# Nanobody edits against a Burkholderia GntR-family transcriptional regulator

Target, the regulator or possibly one domain of it: MQAHIETMVGRASESRAPRLAQDWRPDFARIRGHVARAIADQIEEAIRAGVFRPGDRLPSQQAIADSLGFHPNTVHAAFREVARRGLIKGFAGRGTLVLDHSLS

Starting nanobody (VHH): QVQLQESGGGLVQAGGSLRLSCTTSGFTSSIKIMSWFRQAPGEEREFVGAIIVKTGLTDYADSVKGRFTISRDNAKNTFYLQMNSLKTEDTAVYYCAARVYDPRLGGDLKEYWGQGTQVTVSS

The site comprises the target's Asp27–His34 loop, the helical Val35, and a second patch running from Asp66 to Thr74. Initially, binder Ile33, Ala50, Ile52, Leu57 and Asp59 surround target Phe28, while CDR3 follows the loop and reaches target Phe70. Numbering is sequential along each chain, not by antibody convention.

All structures and binding effects described here are computed, not measured. Each variant is compared with the parent, the best design up to that point.

## CDR contacts around target Phe28 and Val35

Binder Ile52 to Ser and Gly107 to Tyr, placed together in the starting design, seem favorable to predicted binding. Ser52 keeps the contact with target Phe28 but loses Leu68. Tyr107 only grazes target Val35, where glycine grazed Gly33 and Val35. These contacts do not explain the gain, and neither edit can be credited alone. Both carry forward.

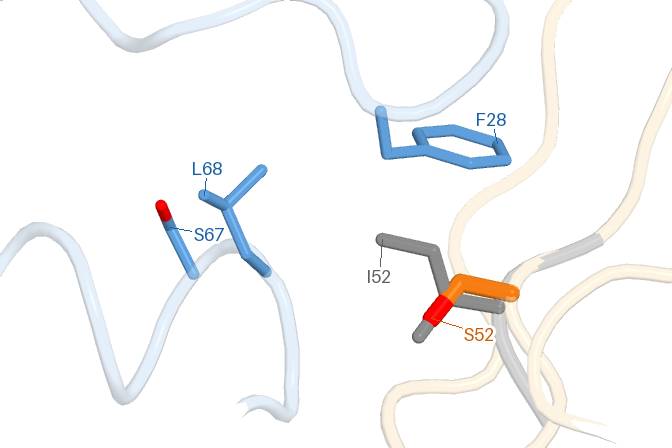
Binder Ile52 to Ser beside target Phe28, Ser67 and Leu68, with the old side chain gray, the new one orange and target residues blue. In every panel, a dashed line is a polar contact in that particular model; the description keeps to bonds found in a majority of the models.

The Leu109 to Arg variant is expected to bind far worse and is discarded. Leucine lies against target Ile31, Val35 and Phe70, and its backbone hydrogen-bonds to that of Gly33. The variant has no reliable placement, plausibly because this nonpolar patch cannot accommodate a charge.

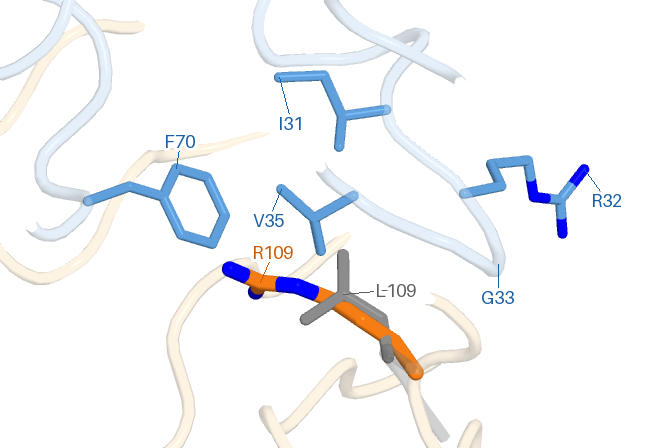
Binder Leu109 to Arg, overlaid on the parent's pose, near target Ile31, Gly33, Val35 and Phe70.

According to the prediction, Ser52 to Met leaves binding about the same. Methionine reaches beyond target Phe28 to Leu68 and Phe70. Binder Thr55 gains target Leu68 and binder Tyr107 gains His71, while binder Leu109 loses Phe70. The added contact brings no net benefit, so Ser52 stays.

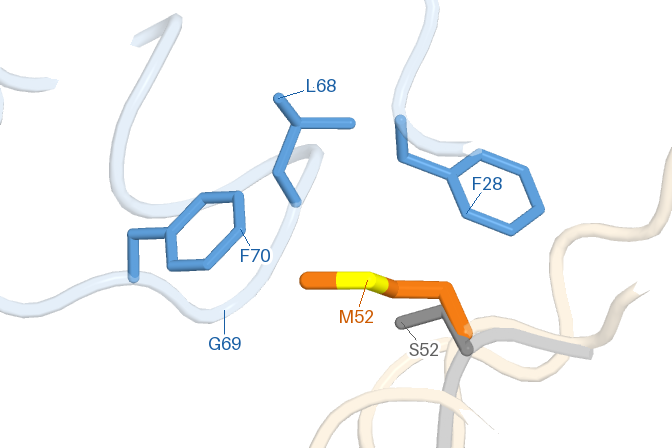
Binder Ser52 to Met with target Phe28, Leu68, Gly69 and Phe70.

Taken on its own, Ile51 to Ser appears to disfavor modelled binding and is dropped. Either residue only brushes target Phe28, so the contacts offer no explanation. Isoleucine may instead support CDR2 from within the nanobody.

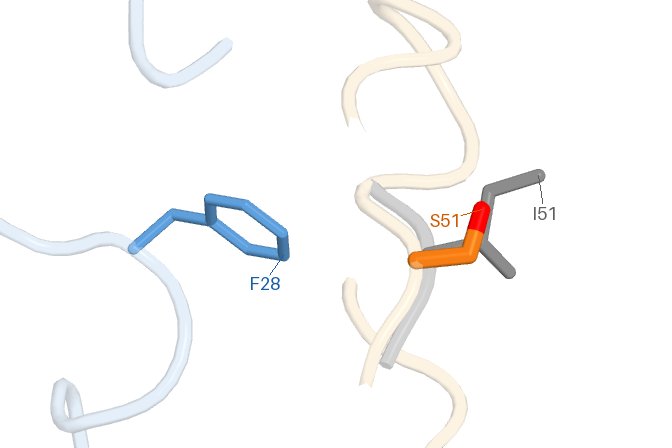
Binder Ile51 to Ser beside target Phe28.

Predicted engagement by the Ile33 to Leu variant wanes sharply, and the parent stands. Binder Ile33, in CDR1, rests against target Phe28, whereas the leucine variant cannot be positioned with confidence. The two side chains are equally large and both nonpolar, which suggests that the branching of the chain matters here.

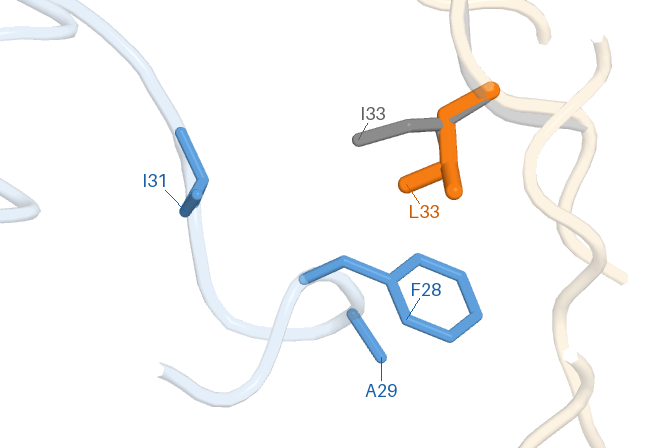
Binder Ile33 to Leu, overlaid on the parent's pose, with target Phe28, Ala29 and Ile31.

## The target's Arg32–His34 stretch and its surroundings

With binder Asp108 to Tyr introduced, computed affinity rises, and this variant becomes the parent. Both residues lie against target Gly33 and His34, although the pose shifts. A longer side chain may cover this stretch better, or removing the carboxylate may avoid the cost of partly burying a negative charge.

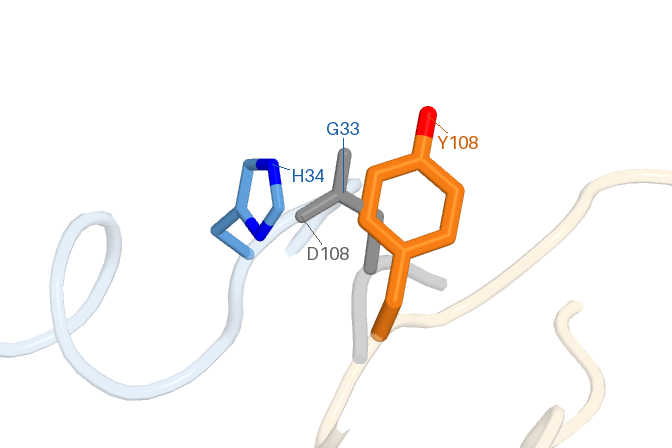
Binder Asp108 to Tyr at target Gly33 and His34, with the old binder overlaid on the new pose.

Thr55 to Ala with Glu111 to Arg seems strongly unfavorable to predicted binding, and neither is kept. In the parent, binder Thr55 only skims target Asp66–Gly69, while Glu111 forms a salt bridge with target Arg32. No dependable complex emerges for the variant. Replacing that attraction with repulsion is a likely cause, though the edits are not separated.

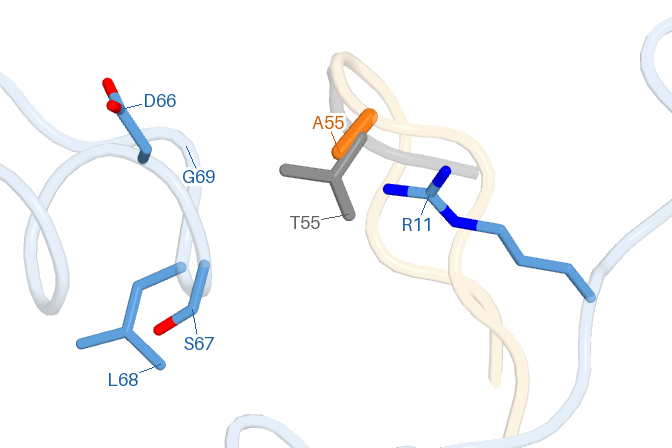
Binder Thr55 to Ala, overlaid on the parent's pose, with target Arg11 and Asp66–Gly69.

The variant combining Ile33 to Thr and Tyr108 to Trp is expected to bind far worse and is set aside. Thr33 still meets target Phe28, and Trp108 still meets Gly33 and His34. The pose shifts, and binder Tyr101 gains target Phe70. A polar group beside Phe28 or the bulkier indole could be responsible, but the contacts do not decide between them.

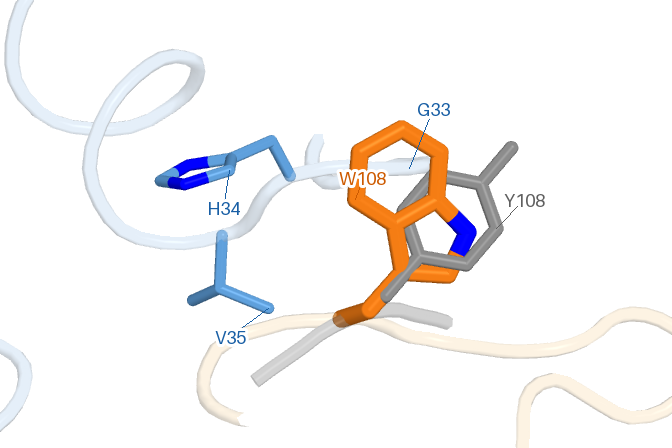
Binder Tyr108 to Trp with target Gly33, His34 and Val35.

By the prediction, the Tyr108 to Arg variant binds about as well as the parent, which keeps its tyrosine. In a shifted pose, arginine holds target Gly33 but loses His34, and binder Tyr107 loses target Thr74. An aromatic ring therefore seems dispensable at 108, consistent with length or loss of the acid explaining the earlier gain.

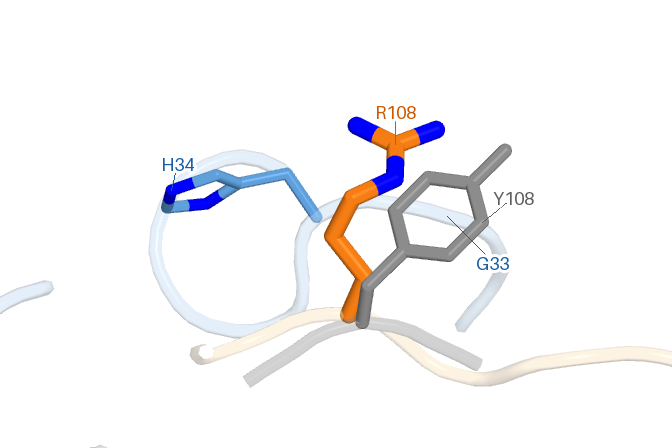
Binder Tyr108 to Arg with target Gly33 and His34.

## The target backbone from Ala29 to Val35

Taken together, Ser52 to Ile and Arg99 to Pro appear to disfavor modelled binding severely and are rejected. Binder Ser52 touches target Phe28. Arg99 hydrogen-bonds to the backbone of target Ala29 and Ile31 and lies against Arg32 despite their like charges. The variant lacks a trustworthy pose. Proline cannot donate those bonds and may distort CDR3, but the restored isoleucine could also contribute.

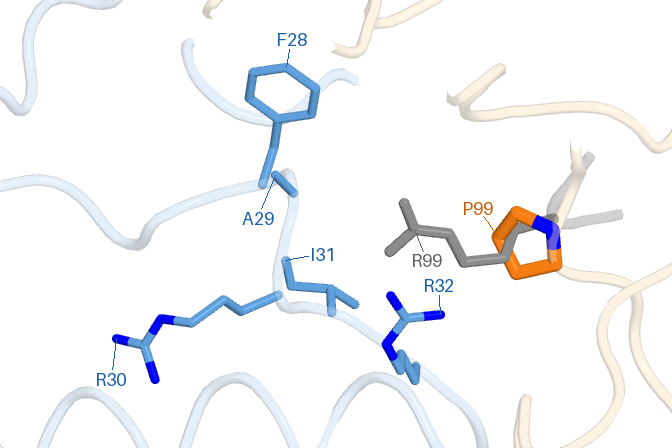
Binder Arg99 to Pro, overlaid on the parent's pose, along target Phe28–Arg32.

Predicted engagement by the variant carrying Leu57 to Ser and Arg99 to Trp drops steeply, leaving the parent in place. Its bound arrangement is uncertain. Serine removes a nonpolar neighbor of target Phe28, and tryptophan is unlikely to reproduce arginine's bonds to the loop backbone. Either change could account for the loss.

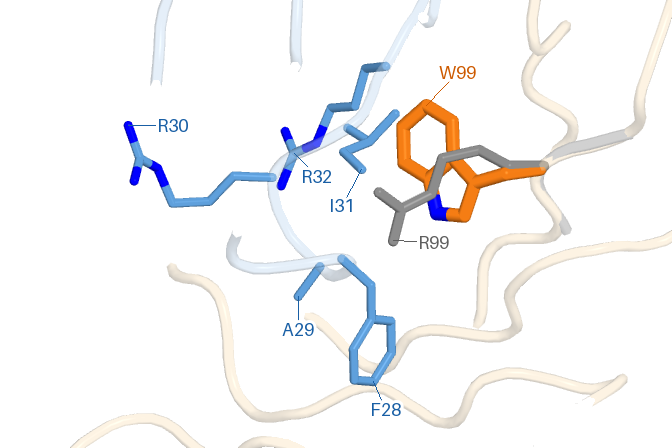
Binder Arg99 to Trp along target Phe28–Arg32.

With Tyr107 to Gly introduced, computed affinity rises, and this return to the starting residue carries forward. Glycine keeps the backbone hydrogen bond with target Val35 and gives up tyrosine's contact with Thr74. The pose shifts, and binder Tyr101 gains target Phe70. In this parent, position 107 seems to contribute through its backbone, and removing the ring may let CDR3 settle better.

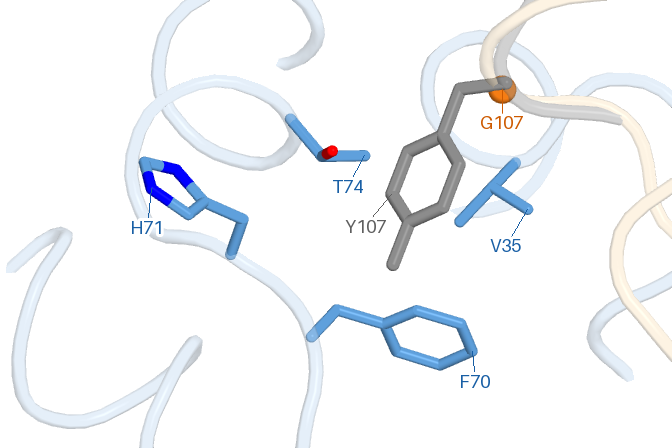
Binder Tyr107 to Gly with target Val35, Phe70, His71 and Thr74.

## Target Phe70 and the Phe28–Arg32 segment

Placed in the new parent, Ala50 to Tyr and Tyr101 to Val seem highly unfavorable to predicted binding and are not retained. Binder Ala50 adjoins target Phe28, and Tyr101 adjoins Phe70, but the variant finds no convincing placement. Tyrosine may crowd the first site, valine may fall short of the second, or both.

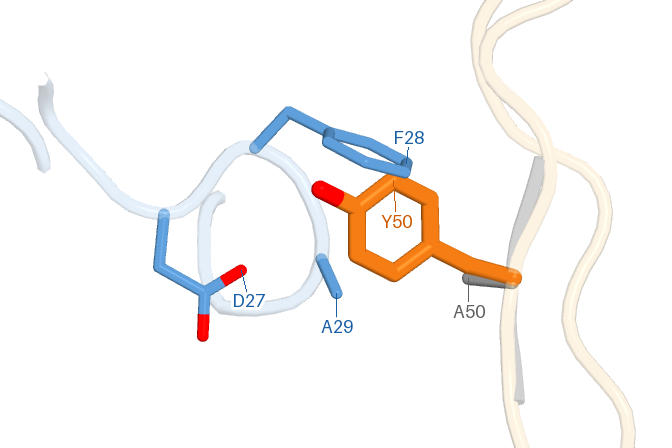
Binder Ala50 to Tyr, overlaid on the parent's pose, with target Asp27, Phe28 and Ala29.

The Leu109 to Thr variant is expected to bind far worse, so leucine stays. Threonine retains the backbone bond with target Gly33, adds further hydrogen bonding there and touches Arg32, but loses Ile31, Val35 and Phe70. Elsewhere, binder Asp59 gains target Ala29, and binder Tyr101 gains Val35 and a hydrogen bond to Thr74. These additions apparently cannot replace leucine's nonpolar contacts, which fits the arginine result at this position.

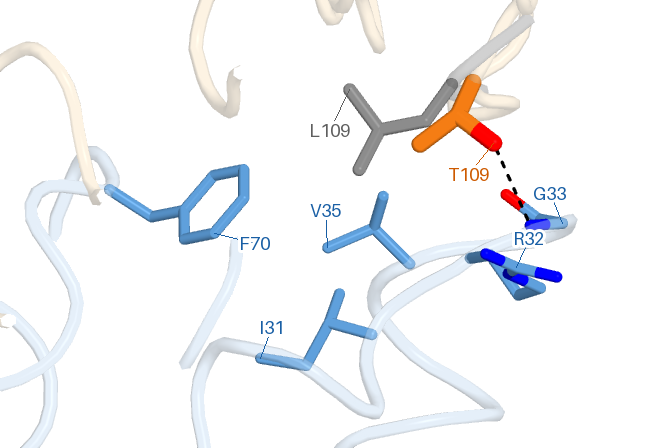
Binder Leu109 to Thr with target Ile31, Arg32, Gly33, Val35 and Phe70.

According to the prediction, the variant with Arg99 to Tyr and Glu111 to Arg binds far worse than the parent, and neither edit is kept. No reliable pose results. The edits remove both the arginine that bonds to the backbone of target Ala29 and Ile31 and the glutamate that pairs with target Arg32. Either loss could be responsible.

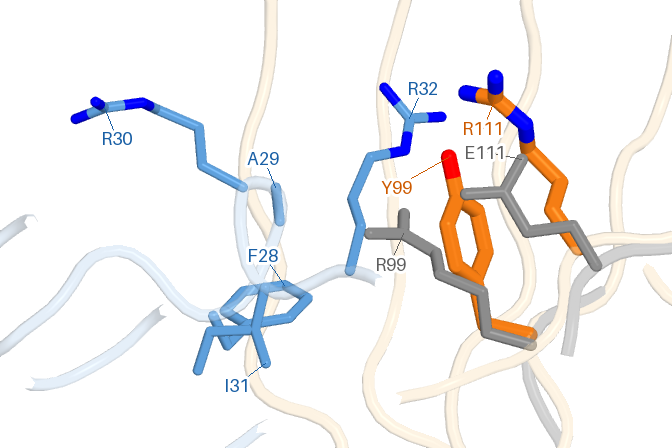
Binder Arg99 to Tyr and Glu111 to Arg, overlaid on the parent's pose, along target Phe28–Arg32.

Taken together, Ala50 to Met and Tyr101 to Trp appear to disfavor modelled binding strongly and are discarded. Met50 keeps target Phe28 and adds Ala29, while Trp101 keeps target Phe70 and adds Val35. Binder Arg99 also gains a hydrogen bond to the target's Phe28 backbone. The contacts do not explain the loss, although crowding by either larger residue is possible.

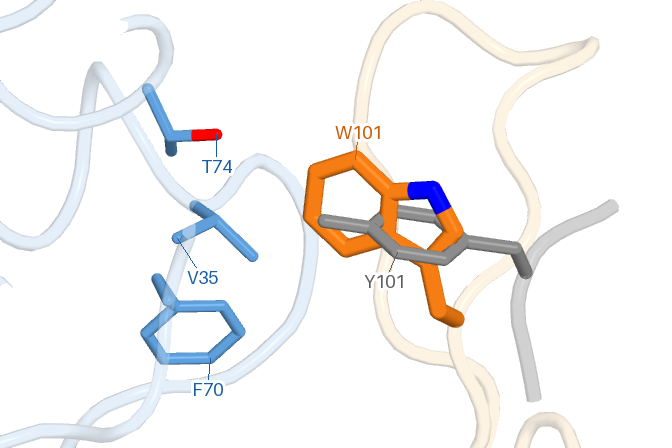
Binder Tyr101 to Trp with target Val35, Phe70 and Thr74.

Predicted engagement by the Arg99 to Ser variant weakens greatly, and arginine stays. Serine loses the hydrogen bonds to the backbone of target Ala29 and Ile31 and only grazes Arg32. This single edit isolates position 99 and suggests that those bonds outweigh any repulsion between the two arginines.

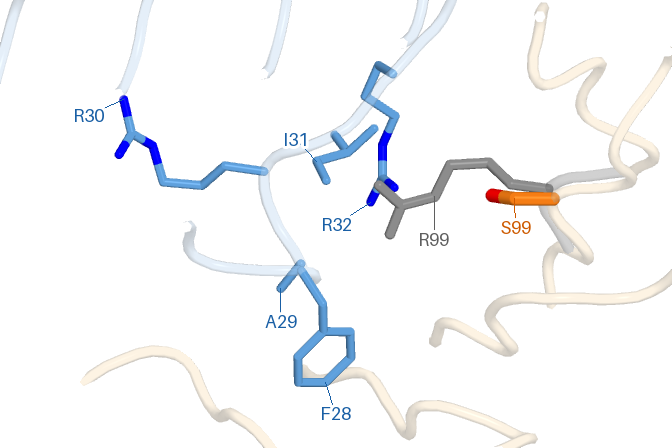
Binder Arg99 to Ser along target Phe28–Arg32.

## The interface as a whole

The best design overall is the Tyr107 to Gly variant: QVQLQESGGGLVQAGGSLRLSCTTSGFTSSIKIMSWFRQAPGEEREFVGAISVKTGLTDYADSVKGRFTISRDNAKNTFYLQMNSLKTEDTAVYYCAARVYDPRLGGYLKEYWGQGTQVTVSS

It differs from the start only by Ile52 to Ser and Asp108 to Tyr, yet is predicted to bind far better, with a confidently modelled interface.

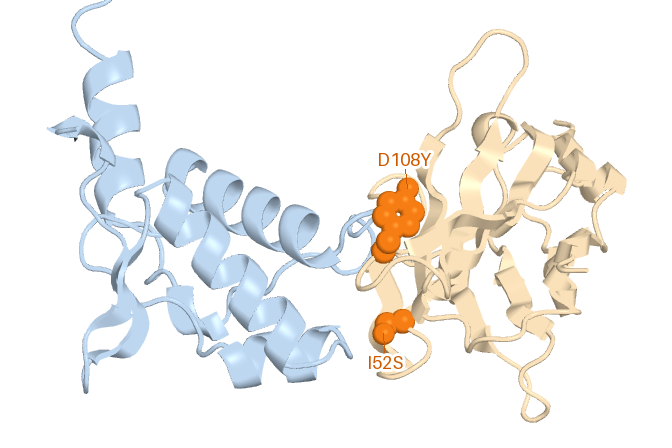
The final complex, with the target pale blue, the binder pale orange, and binder Ser52 and Tyr108 as orange spheres.

The predictions favor a CDR3 that bonds to the target's backbone and covers the nonpolar patch beside it. Single edits most clearly support binder Arg99, a long hydrogen-bond donor reaching target Ala29 and Ile31, and binder Leu109, a nonpolar side chain against target Ile31, Val35 and Phe70. In the final context, glycine is preferred to tyrosine at 107. At 108, tyrosine improves on aspartate, and arginine does about as well as tyrosine. Around target Phe28, the predictions favor isoleucine at binder positions 33 and 51, while 52 accepts serine or methionine.

A small residue at 50, leucine at 57, tyrosine at 101 and an acid at 111 facing target Arg32 also seem worth keeping, though that evidence comes only from paired edits. The predictions disfavor polar or charged replacements for binder Leu109, removal of Arg99, and even the conservative Ile33 to Leu. Added bulk that touches more of the target does not by itself improve computed binding.